# Mutating a nanobody against a Rhizorhabdus dicambivorans (2Fe-2S)-binding protein

An isoleucine set between an arginine and a tyrosine marks the site examined here, a surface of loops and strand segments on the (2Fe-2S)-binding protein of Rhizorhabdus dicambivorans. The binder is a 112-residue nanobody (VHH) with three variable loops, CDR1 to CDR3.

Target sequence: MLAADRQSHPMPGEIVPEQKFVPTISFTDVPSGKYVRHVVEGHDLLISRLRDDIYVVENLCSHQRQPLARGRIVGGSIACPVHGGMFDLRTGCAVKFPASRPIRIYASRVVDGIVEVDVGGA

Starting nanobody: EVQLVESGGGLVQAGGSLRLSCVASGINLGRYASAWYRQPPGNERDWVATIVGGRTFYADSVKGRFTVSRDNAKNTLYLQMNSLEPEDTATYYCWDDRSRIWGQGTLVTVSS

In silico complex, binder last:
């Protein structure tokens, strides 16, 4: 029984999702305005840097499930290289036809210069 | 089965407030990104707000007026909407990133 691991004010019946931040790459390995593809624990990720903020999305266009890698970043969005649908890298939302459904985004943080990504539930 | 059920919509006068709720079952919202979208009458579905890993993001049109939050214990996503304008009239949908499903929507009508 691990009730002692709960937050200081747990609610009855509270479900606390297990976060699992895993290290990936150095922050400095992601040039500003660019992204790096990284695979960790079966998750195919694009780790992007917009100014000094890290944003992590799955490497999968929601239109016909094609890889987003090799897509160009335009104005904070990534263009799918197959049919040109675009997705906002901060939110995963579709911003240009034929994209219409959001793509998965991942929580991320930078700890001691290393990008960590929450892959919990994988 | 995974379900998202929105509630809290209704008719409100301009300048008023509403709080929308989206209760999830069959999945834990707190593990993944959750978002609110809205579809104005006769228009496409537009992004409103996203919460992921404690970070929140807002469309420019709602920034400062709307607040997204999530209560993981209740498996519920909230949208607090203040200073409502007629342009906020839309059906509001909850989106869950893991299951990639929409809720059924809740209608918000803002009258002048």
């Amino acid at each position: 029984m691990l009730a002692a691991d709960r937050q200081s004010h747990p609610m009855p019946g509270e479900i606390v999702p297990e976060q699992k931040f895993v290290p990936t790459i150095s922050f400095t390995d992601v040039p500003s305005g660019k992204y790096v593809r990284h695979v960790v624990e079966g998750h195919d990720l694009l780790i992007s840097r917009l100014r000094d903020d890290i944003y992590v999305v799955e490497n999968l266009c929601s239109h016909q499930r094609q890889p987003l890698a090799r897509g160009r970043i335009v104005g904070g969005s990534i263009a799918c290289p197959v049919h040109g649908g675009m997705f906002d890298l901060r939110t995963g939302c579709a911003v240009k036809f034929p994209a219409s459904r959001p793509i998965r985004i991942y929580a991320s943080r930078v700890v001691d210069g290393i990008v960590e990504v929450d892959v919990g539930g994988a | 089965e995974v379900q998202l059920v929105e509630s809290g919509g209704g008719l409100v006068q301009a300048g008023g407030s509403l709080r929308l709720s989206c209760v999830a079952s069959g999945i834990n919202l707190g593990r993944y990104a959750s978002a609110w979208y809205r579809q104005p009458p006769g228009n496409e579905r537009d992004w409103v707000a996203t919460i992921v890993g404690g970070r929140t993001f807002y469309a420019d049109s709602v920034k400062g007026r709307f607040t997204v939050s999530r209560d993981n214990a209740k498996n519920t996503l909230y949208l607090q909407m203040n200073s409502l304008e007629p342009e906020d009239t839309a059906t509001y949908y909850c989106w869950d990133d893991r299951s990639r499903i929409w809720g059924q929507g809740t209608l918000v009508t803002v009258s002048s």

All structures and binding outcomes described here are computed, not measured. Residues are numbered sequentially along each chain, without an antibody numbering scheme. Each variant is made from the best design so far, called the parent, and compared with it. Mutations are always in the binder.

## 1. G53Y/R98K

The predicted binding verdict on G53Y/R98K is a worsening. The mutations put an aromatic ring in place of a CDR2 glycine and exchange one positive side chain for another in CDR3. Neither the starting design nor the variant can be placed reliably on the target, so no contact explains the loss.

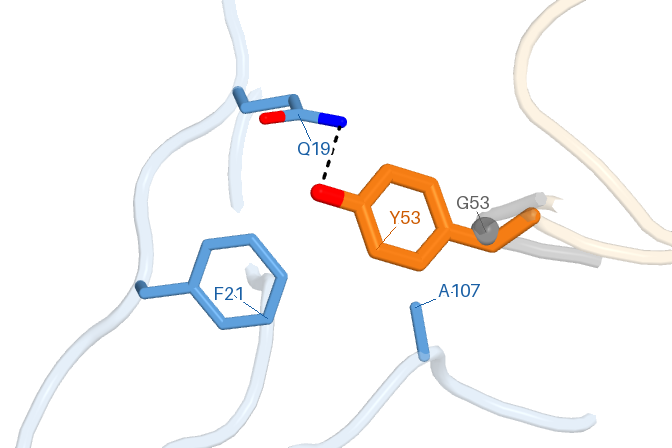
G53Y is shown with the old side chain in gray, the new one in orange, and target residues Gln19, Phe21 and Ala107 in blue. Each close-up shows one of several predicted models, with close polar atoms joined by dashes; only those that persist from model to model count as bonds in the text.

## 2. R100M

The R100M variant is predicted to bind the target worse. Methionine keeps a long, flexible side chain in CDR3 but lacks arginine's charge and hydrogen-bond donors. With the binding geometry uncertain before and after, the cause remains open.

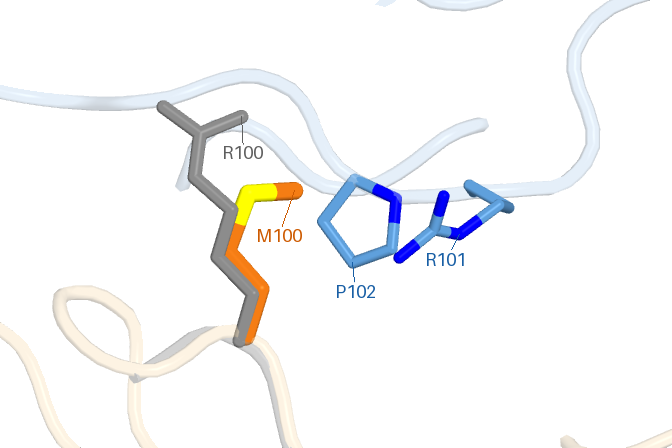
R100M is shown near target Arg101 and Pro102, with the parent laid onto the variant's pose.

## 3. F57I

The computed outcome of F57I for engagement of the target is essentially no change. This CDR2 position stays hydrophobic while trading a ring for a branched chain. Neither design has a dependable placement, and the starting design remains the parent.

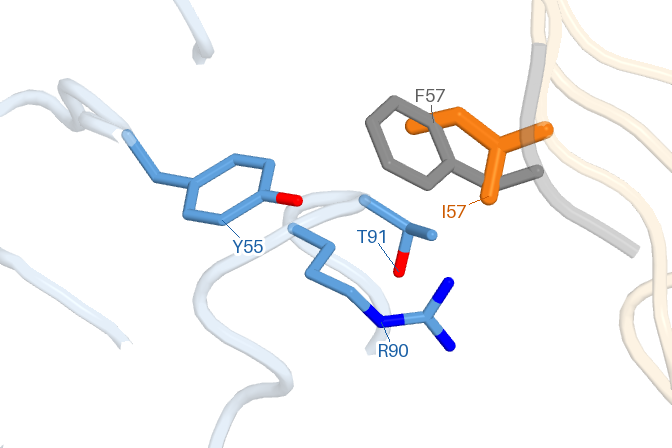
F57I is shown beside target Tyr55, Arg90 and Thr91.

## 4. G30Y/Y32R/T50D

For G30Y/Y32R/T50D, the verdict is weaker predicted binding. CDR1 gains a tyrosine at one position and loses one to arginine at another, while CDR2 gains a negative charge. The three effects cannot be separated, and there is no trustworthy interface to inspect.

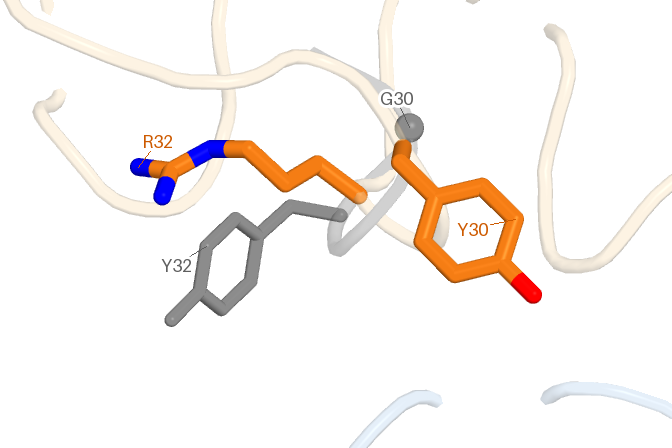
Y32R and G30Y are shown with the parent laid onto the variant's pose and no target residue near enough to draw.

## 5. D97I

The D97I variant is expected to bind the target less well. A small acidic side chain in CDR3 becomes a branched hydrocarbon. The binder's placement is still unresolved, so the result shows only that removing the charge in this way does not help.

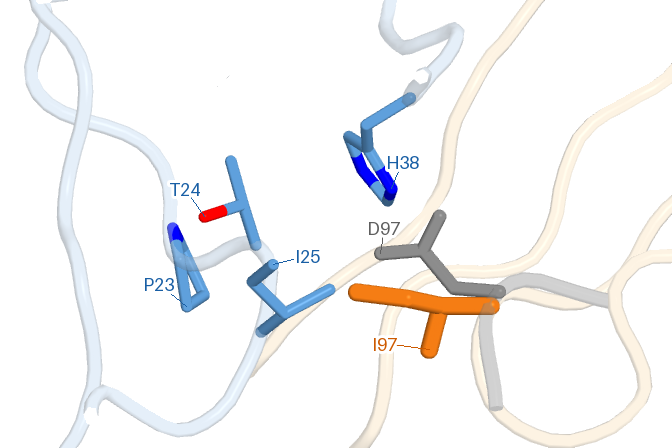
D97I is shown near target Pro23, Thr24, Ile25 and His38, with the parent laid onto the variant's pose.

## 6. R31P/R55L

The modelled outcome of R31P/R55L is a loss of engagement. Arginines in CDR1 and CDR2 give way to nonpolar residues, and proline also restricts the backbone. Neither design docks convincingly, which leaves the loss unexplained and the parent unchanged.

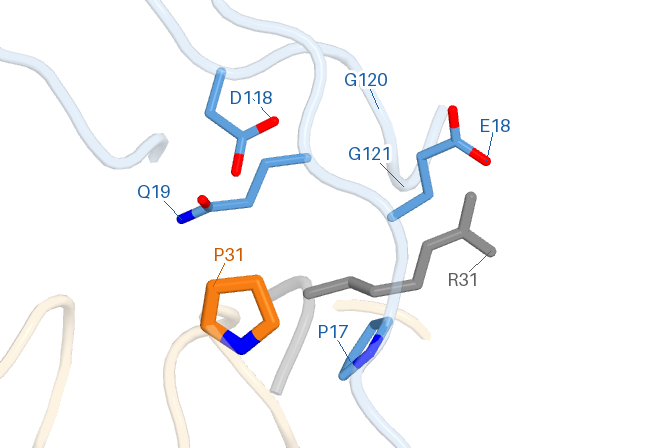
R31P is shown with target Pro17, Glu18, Gln19, Asp118, Gly120 and Gly121.

## 7. D97N/R98Y

The predicted verdict on D97N/R98Y is a large improvement in binding. Unlike its parent, the variant takes up a well-defined position on the target. In CDR3, Asn97 hydrogen-bonds to the backbone of target Ile103 and Ile105 and rests against target Arg104. The backbone of binder Tyr98 forms a hydrogen bond with that same arginine.

Asparagine is about the size of aspartate, but its amide can donate as well as accept hydrogen bonds, which suits an exposed stretch of backbone. Removing binder Arg98 may also ease the approach to an arginine-rich loop. The variant isolates neither effect, and both mutations are carried forward.

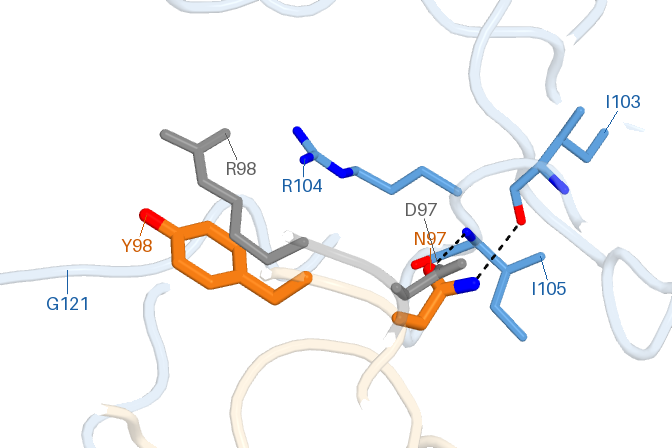
D97N and R98Y are shown with target Ile103, Arg104, Ile105 and Gly121.

## 8. G26L/A33P/Y98F

The G26L/A33P/Y98F variant is computed to bind the target worse. In CDR1, Leu26 reaches target Glu14 where glycine had no consistent partner, and Pro33 keeps alanine's contact with target Ile105. In CDR3, Phe98 lies against target Ile15, Gly121 and Ala122 but lacks the backbone hydrogen bond to Arg104.

The binder also moves, taking its Arg31 away from target Gly120 and its Arg100 away from target Arg104. The new packing apparently fails to repay the rearrangement, although no single mutation can be blamed.

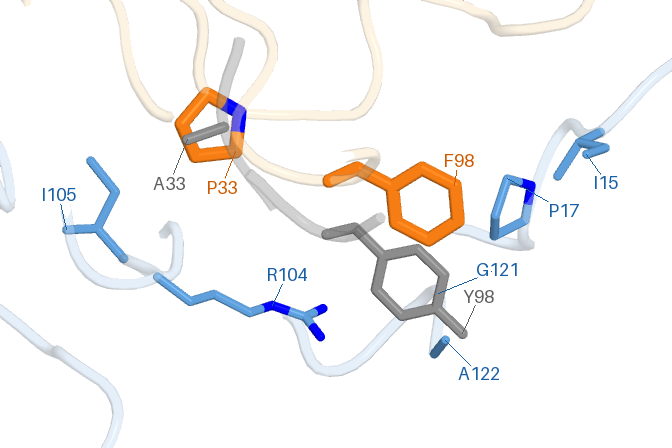
Y98F and A33P are shown with target Ile15, Pro17, Arg104, Ile105, Gly121 and Ala122.

## 9. A33G/F57W

For engagement of the target, the predicted outcome of A33G/F57W is a loss. Binder Ala33 sits against target Ile105, whereas glycine only grazes it. Binder Trp57 meets the same target residues as phenylalanine, namely Tyr55, Arg90 and Thr91, so the larger ring gains no new partner. The binder shifts, and either the missing methyl group or the added bulk could be responsible.

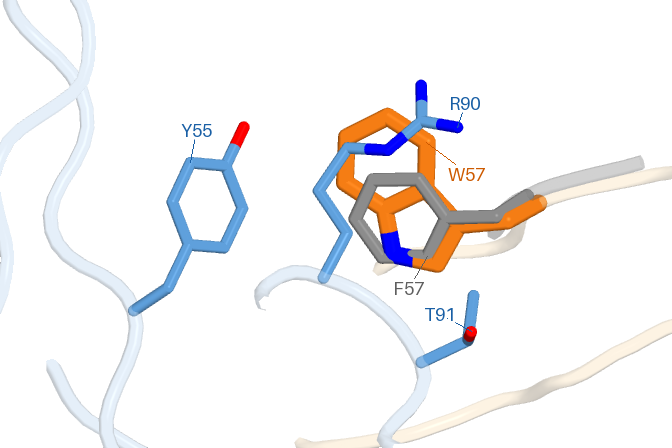
F57W is shown beside target Tyr55, Arg90 and Thr91.

## 10. R100Q

With R100Q in the binder, the verdict is improved predicted binding. In the parent's CDR3, Arg100 forms a salt bridge with target Glu58 but also lies close to the positive charges of target Arg65 and Arg104. Glutamine gives up both the attraction and the repulsion. The binder resettles, and the backbone of Gln100 hydrogen-bonds to target Arg101.

Relief of repulsion plausibly outweighs the lost salt bridge. Charge removal is not a complete explanation, since methionine here ranks below the starting design. Glutamine's polarity may matter, or the benefit may depend on D97N/R98Y. R100Q is carried forward.

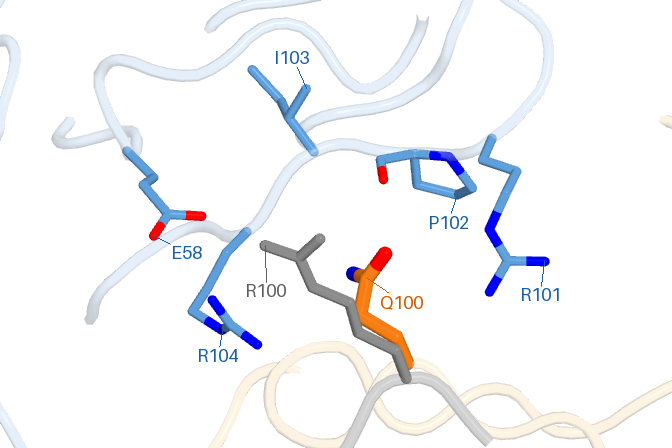
R100Q is shown with target Glu58, Arg101, Pro102, Ile103 and Arg104.

## 11. R55H/W95M

The R55H/W95M variant is predicted to bind the target far worse. In the parent, Arg55 of CDR2 hydrogen-bonds to the backbone of target Ile54 and lies along target Tyr55, while Trp95 of CDR3 covers target Pro102. The variant no longer docks reliably. Histidine may be too short to reach the backbone, and methionine lacks the flat aromatic face that suits a proline ring. Either change, or both, could account for the loss.

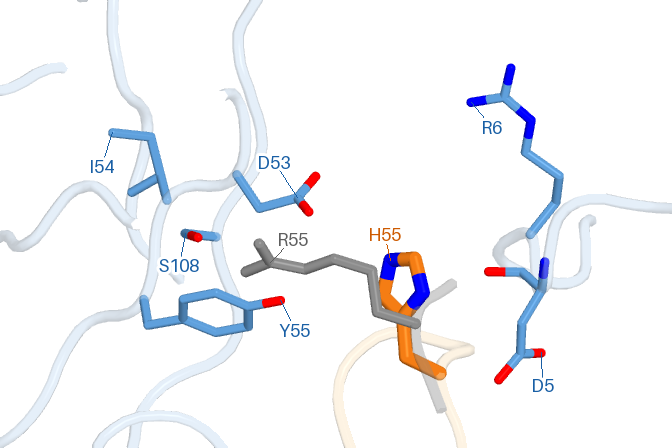
R55H is shown with target Asp5, Arg6, Asp53, Ile54, Tyr55 and Ser108.

## 12. S34M

The modelled outcome of S34M is no appreciable change in engagement. Neither serine nor methionine at this CDR1 position keeps up a contact with the target, which probably explains why the larger side chain is tolerated. The parent is retained.

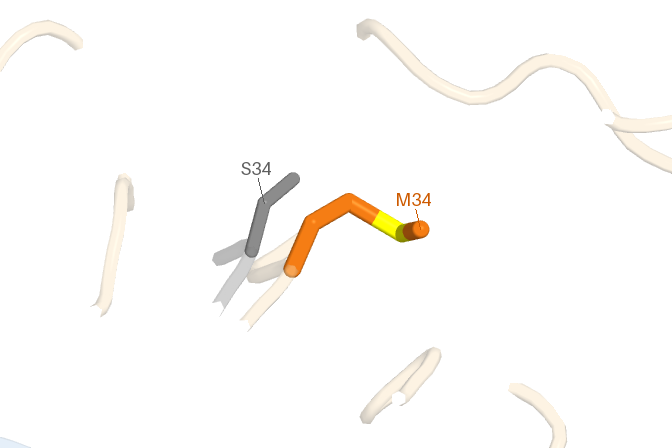
S34M is shown with no target residue close enough to draw.

## 13. N28T/R31N/S34M

The computed binding verdict on N28T/R31N/S34M is a large improvement. In the parent's CDR1, Asn28 only brushes target Pro17. Thr28 instead hydrogen-bonds to target Glu14 through both side chain and backbone, pairs its backbone with that of target Ile15, and touches target Val16. Its binder neighbours join in: Gly26 forms its own backbone-to-backbone bond with Ile15, and Ile27 nestles against Ile15 and Pro17.

Binder Arg31 lies across target Pro17, Glu18, Gln19 and Gly120 and bonds to the Glu18 backbone. The shorter Asn31 exchanges these contacts for hydrogen bonds to target Gln19 and Asp118.

Threonine favors an extended backbone, which may help CDR1 align with the target like a strand. Because S34M alone is neutral, the gain probably comes from N28T, R31N or the pair. All three mutations are carried forward.

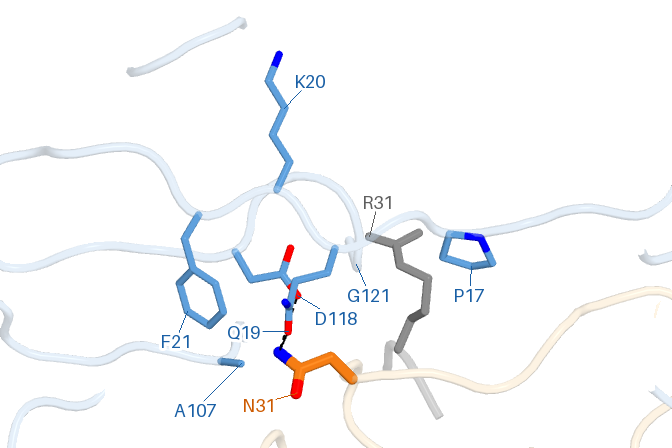
R31N is shown with target residues including Pro17, Gln19, Phe21 and Asp118.

## 14. N97L

The N97L variant is expected to bind the target far worse. Leucine is similar in size to asparagine, but its side chain cannot hydrogen-bond to the backbone of target Ile103 and Ile105, and the binder loses its defined placement. This single mutation points to the amide as an anchor for CDR3, a reading that also fits the poor showing of aspartate and isoleucine here.

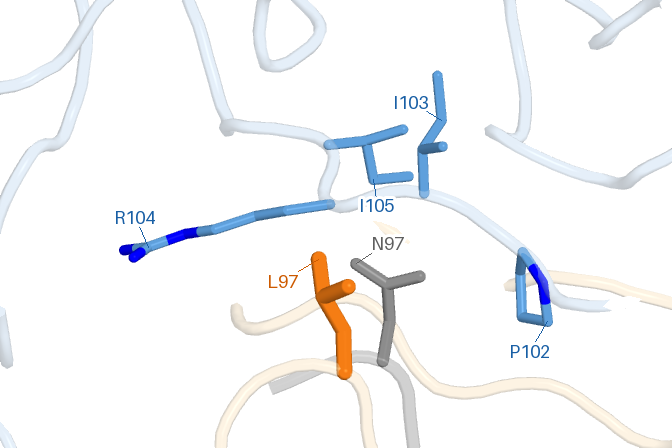
N97L is shown beside target Pro102, Ile103, Arg104 and Ile105.

## 15. I27Y/N97L/Q100D

The predicted outcome of I27Y/N97L/Q100D is a large loss of engagement. In the parent, Ile27 contacts target Ile15 and Pro17, Asn97 holds the target backbone, and Gln100 bonds to target Arg101. The variant has no reliable placement. N97L alone causes a large loss, so little can be inferred about the other mutations, except that together they do not rescue it.

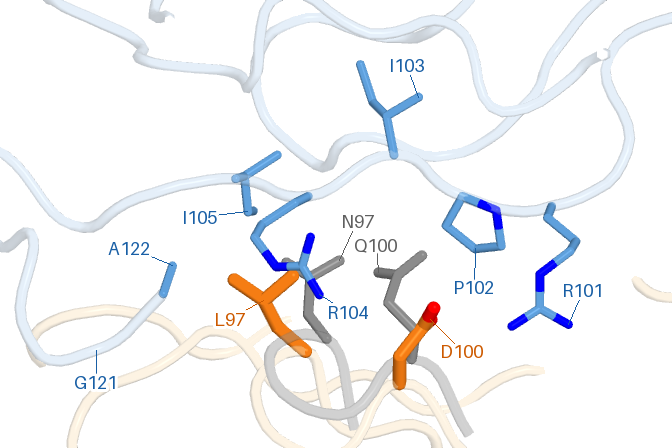
N97L and Q100D are shown near target Arg101 to Ile105, Gly121 and Ala122, with the variant laid onto the parent's pose.

## 16. I27N/V52I

For I27N/V52I, the verdict is much weaker predicted binding. Asn27 in CDR1 gives up isoleucine's contacts with target Ile15 and Pro17. The binder shifts, losing the hydrogen bonds from its Gly26 to target Ile15 and from its Thr28 to target Glu14. In CDR2, Ile52 keeps valine's contacts with target Ile105 and Ala107 and adds Tyr106.

The losses cluster around position 27, suggesting that its hydrophobic packing steadies the neighbouring hydrogen bonds. A push from the bulkier Ile52 cannot be excluded.

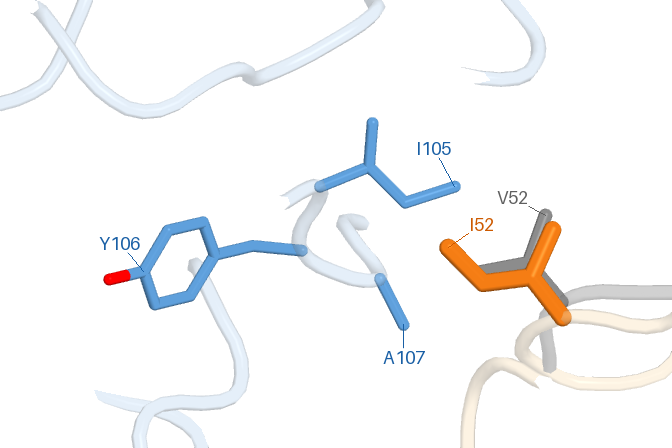
V52I is shown beside target Ile105, Tyr106 and Ala107.

## 17. Y98L

The Y98L variant is modelled to bind the target worse. In the parent's CDR3, Tyr98 spans target Ile15, Pro17, Gly121 and Ala122 while its backbone bonds to Arg104. Leucine retains only Pro17 and Gly121, and binder Arg55 also loses a hydrogen bond to target Tyr55. The broad ring seems better able to bridge the two target segments. The earlier phenylalanine variant also lacks the Arg104 bond, so the hydroxyl may help indirectly, although that variant carries other mutations.

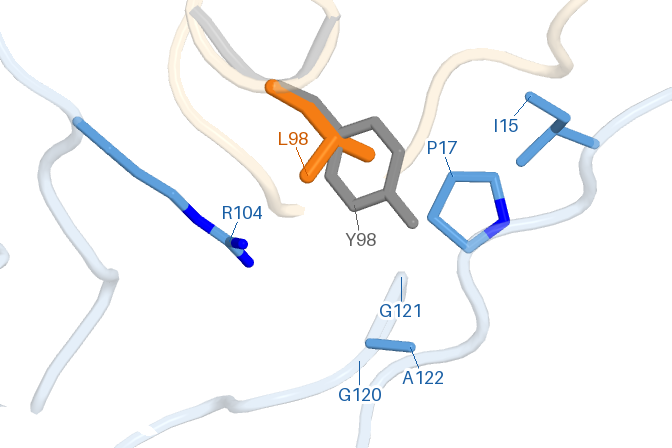
Y98L is shown with target Ile15, Pro17, Arg104, Gly120, Gly121 and Ala122.

## The final design and what the target favors

The best design is variant 13, which carries N28T/R31N/S34M/D97N/R98Y/R100Q. It is predicted to bind far better than the starting nanobody, and its interface is modelled with confidence.

Final sequence: EVQLVESGGGLVQAGGSLRLSCVASGITLGNYAMAWYRQPPGNERDWVATIVGGRTFYADSVKGRFTVSRDNAKNTLYLQMNSLEPEDTATYYCWDNYSQIWGQGTLVTVSS

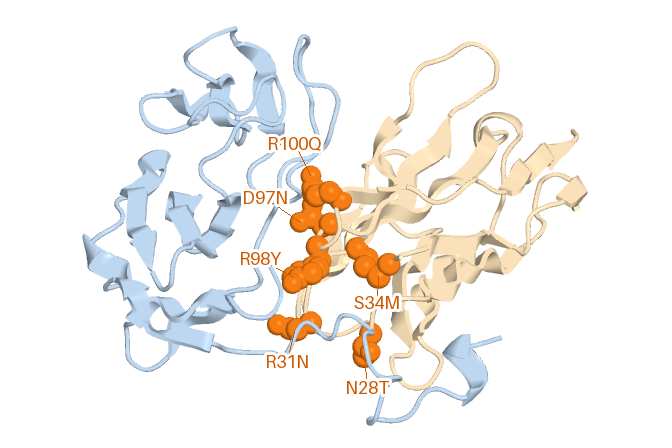
The final complex is shown with the target in pale blue, the binder in pale orange, and side chains that differ from the start as orange spheres.

The predictions favor a binder that holds two stretches of target backbone. In CDR3, this means asparagine at 97 for target Ile103 and Ile105, tyrosine at 98 for broad packing, and neutral, polar glutamine at 100 beside the target's arginines. In CDR1, hydrophobic Ile27 sits between Gly26 and Thr28, which hydrogen-bond along target Glu14 and Ile15. The amide of binder Asn31 reaches target Gln19 and Asp118.

Around these anchors, the binder's small Ala33 and Val52 meet target Ile105, its long Arg55 and aromatic Phe57 meet target Tyr55, and its Tyr37, Trp95 and Trp102 gather around target Pro102. Support for these positions comes mainly from contacts and combined mutations, so it is less direct.

The predictions most clearly disfavor a nonpolar side chain at binder position 97, leucine at 98 and arginine at 100. With less certainty, they also disfavor a polar residue at 27 and smaller side chains at 33, 55 or 95.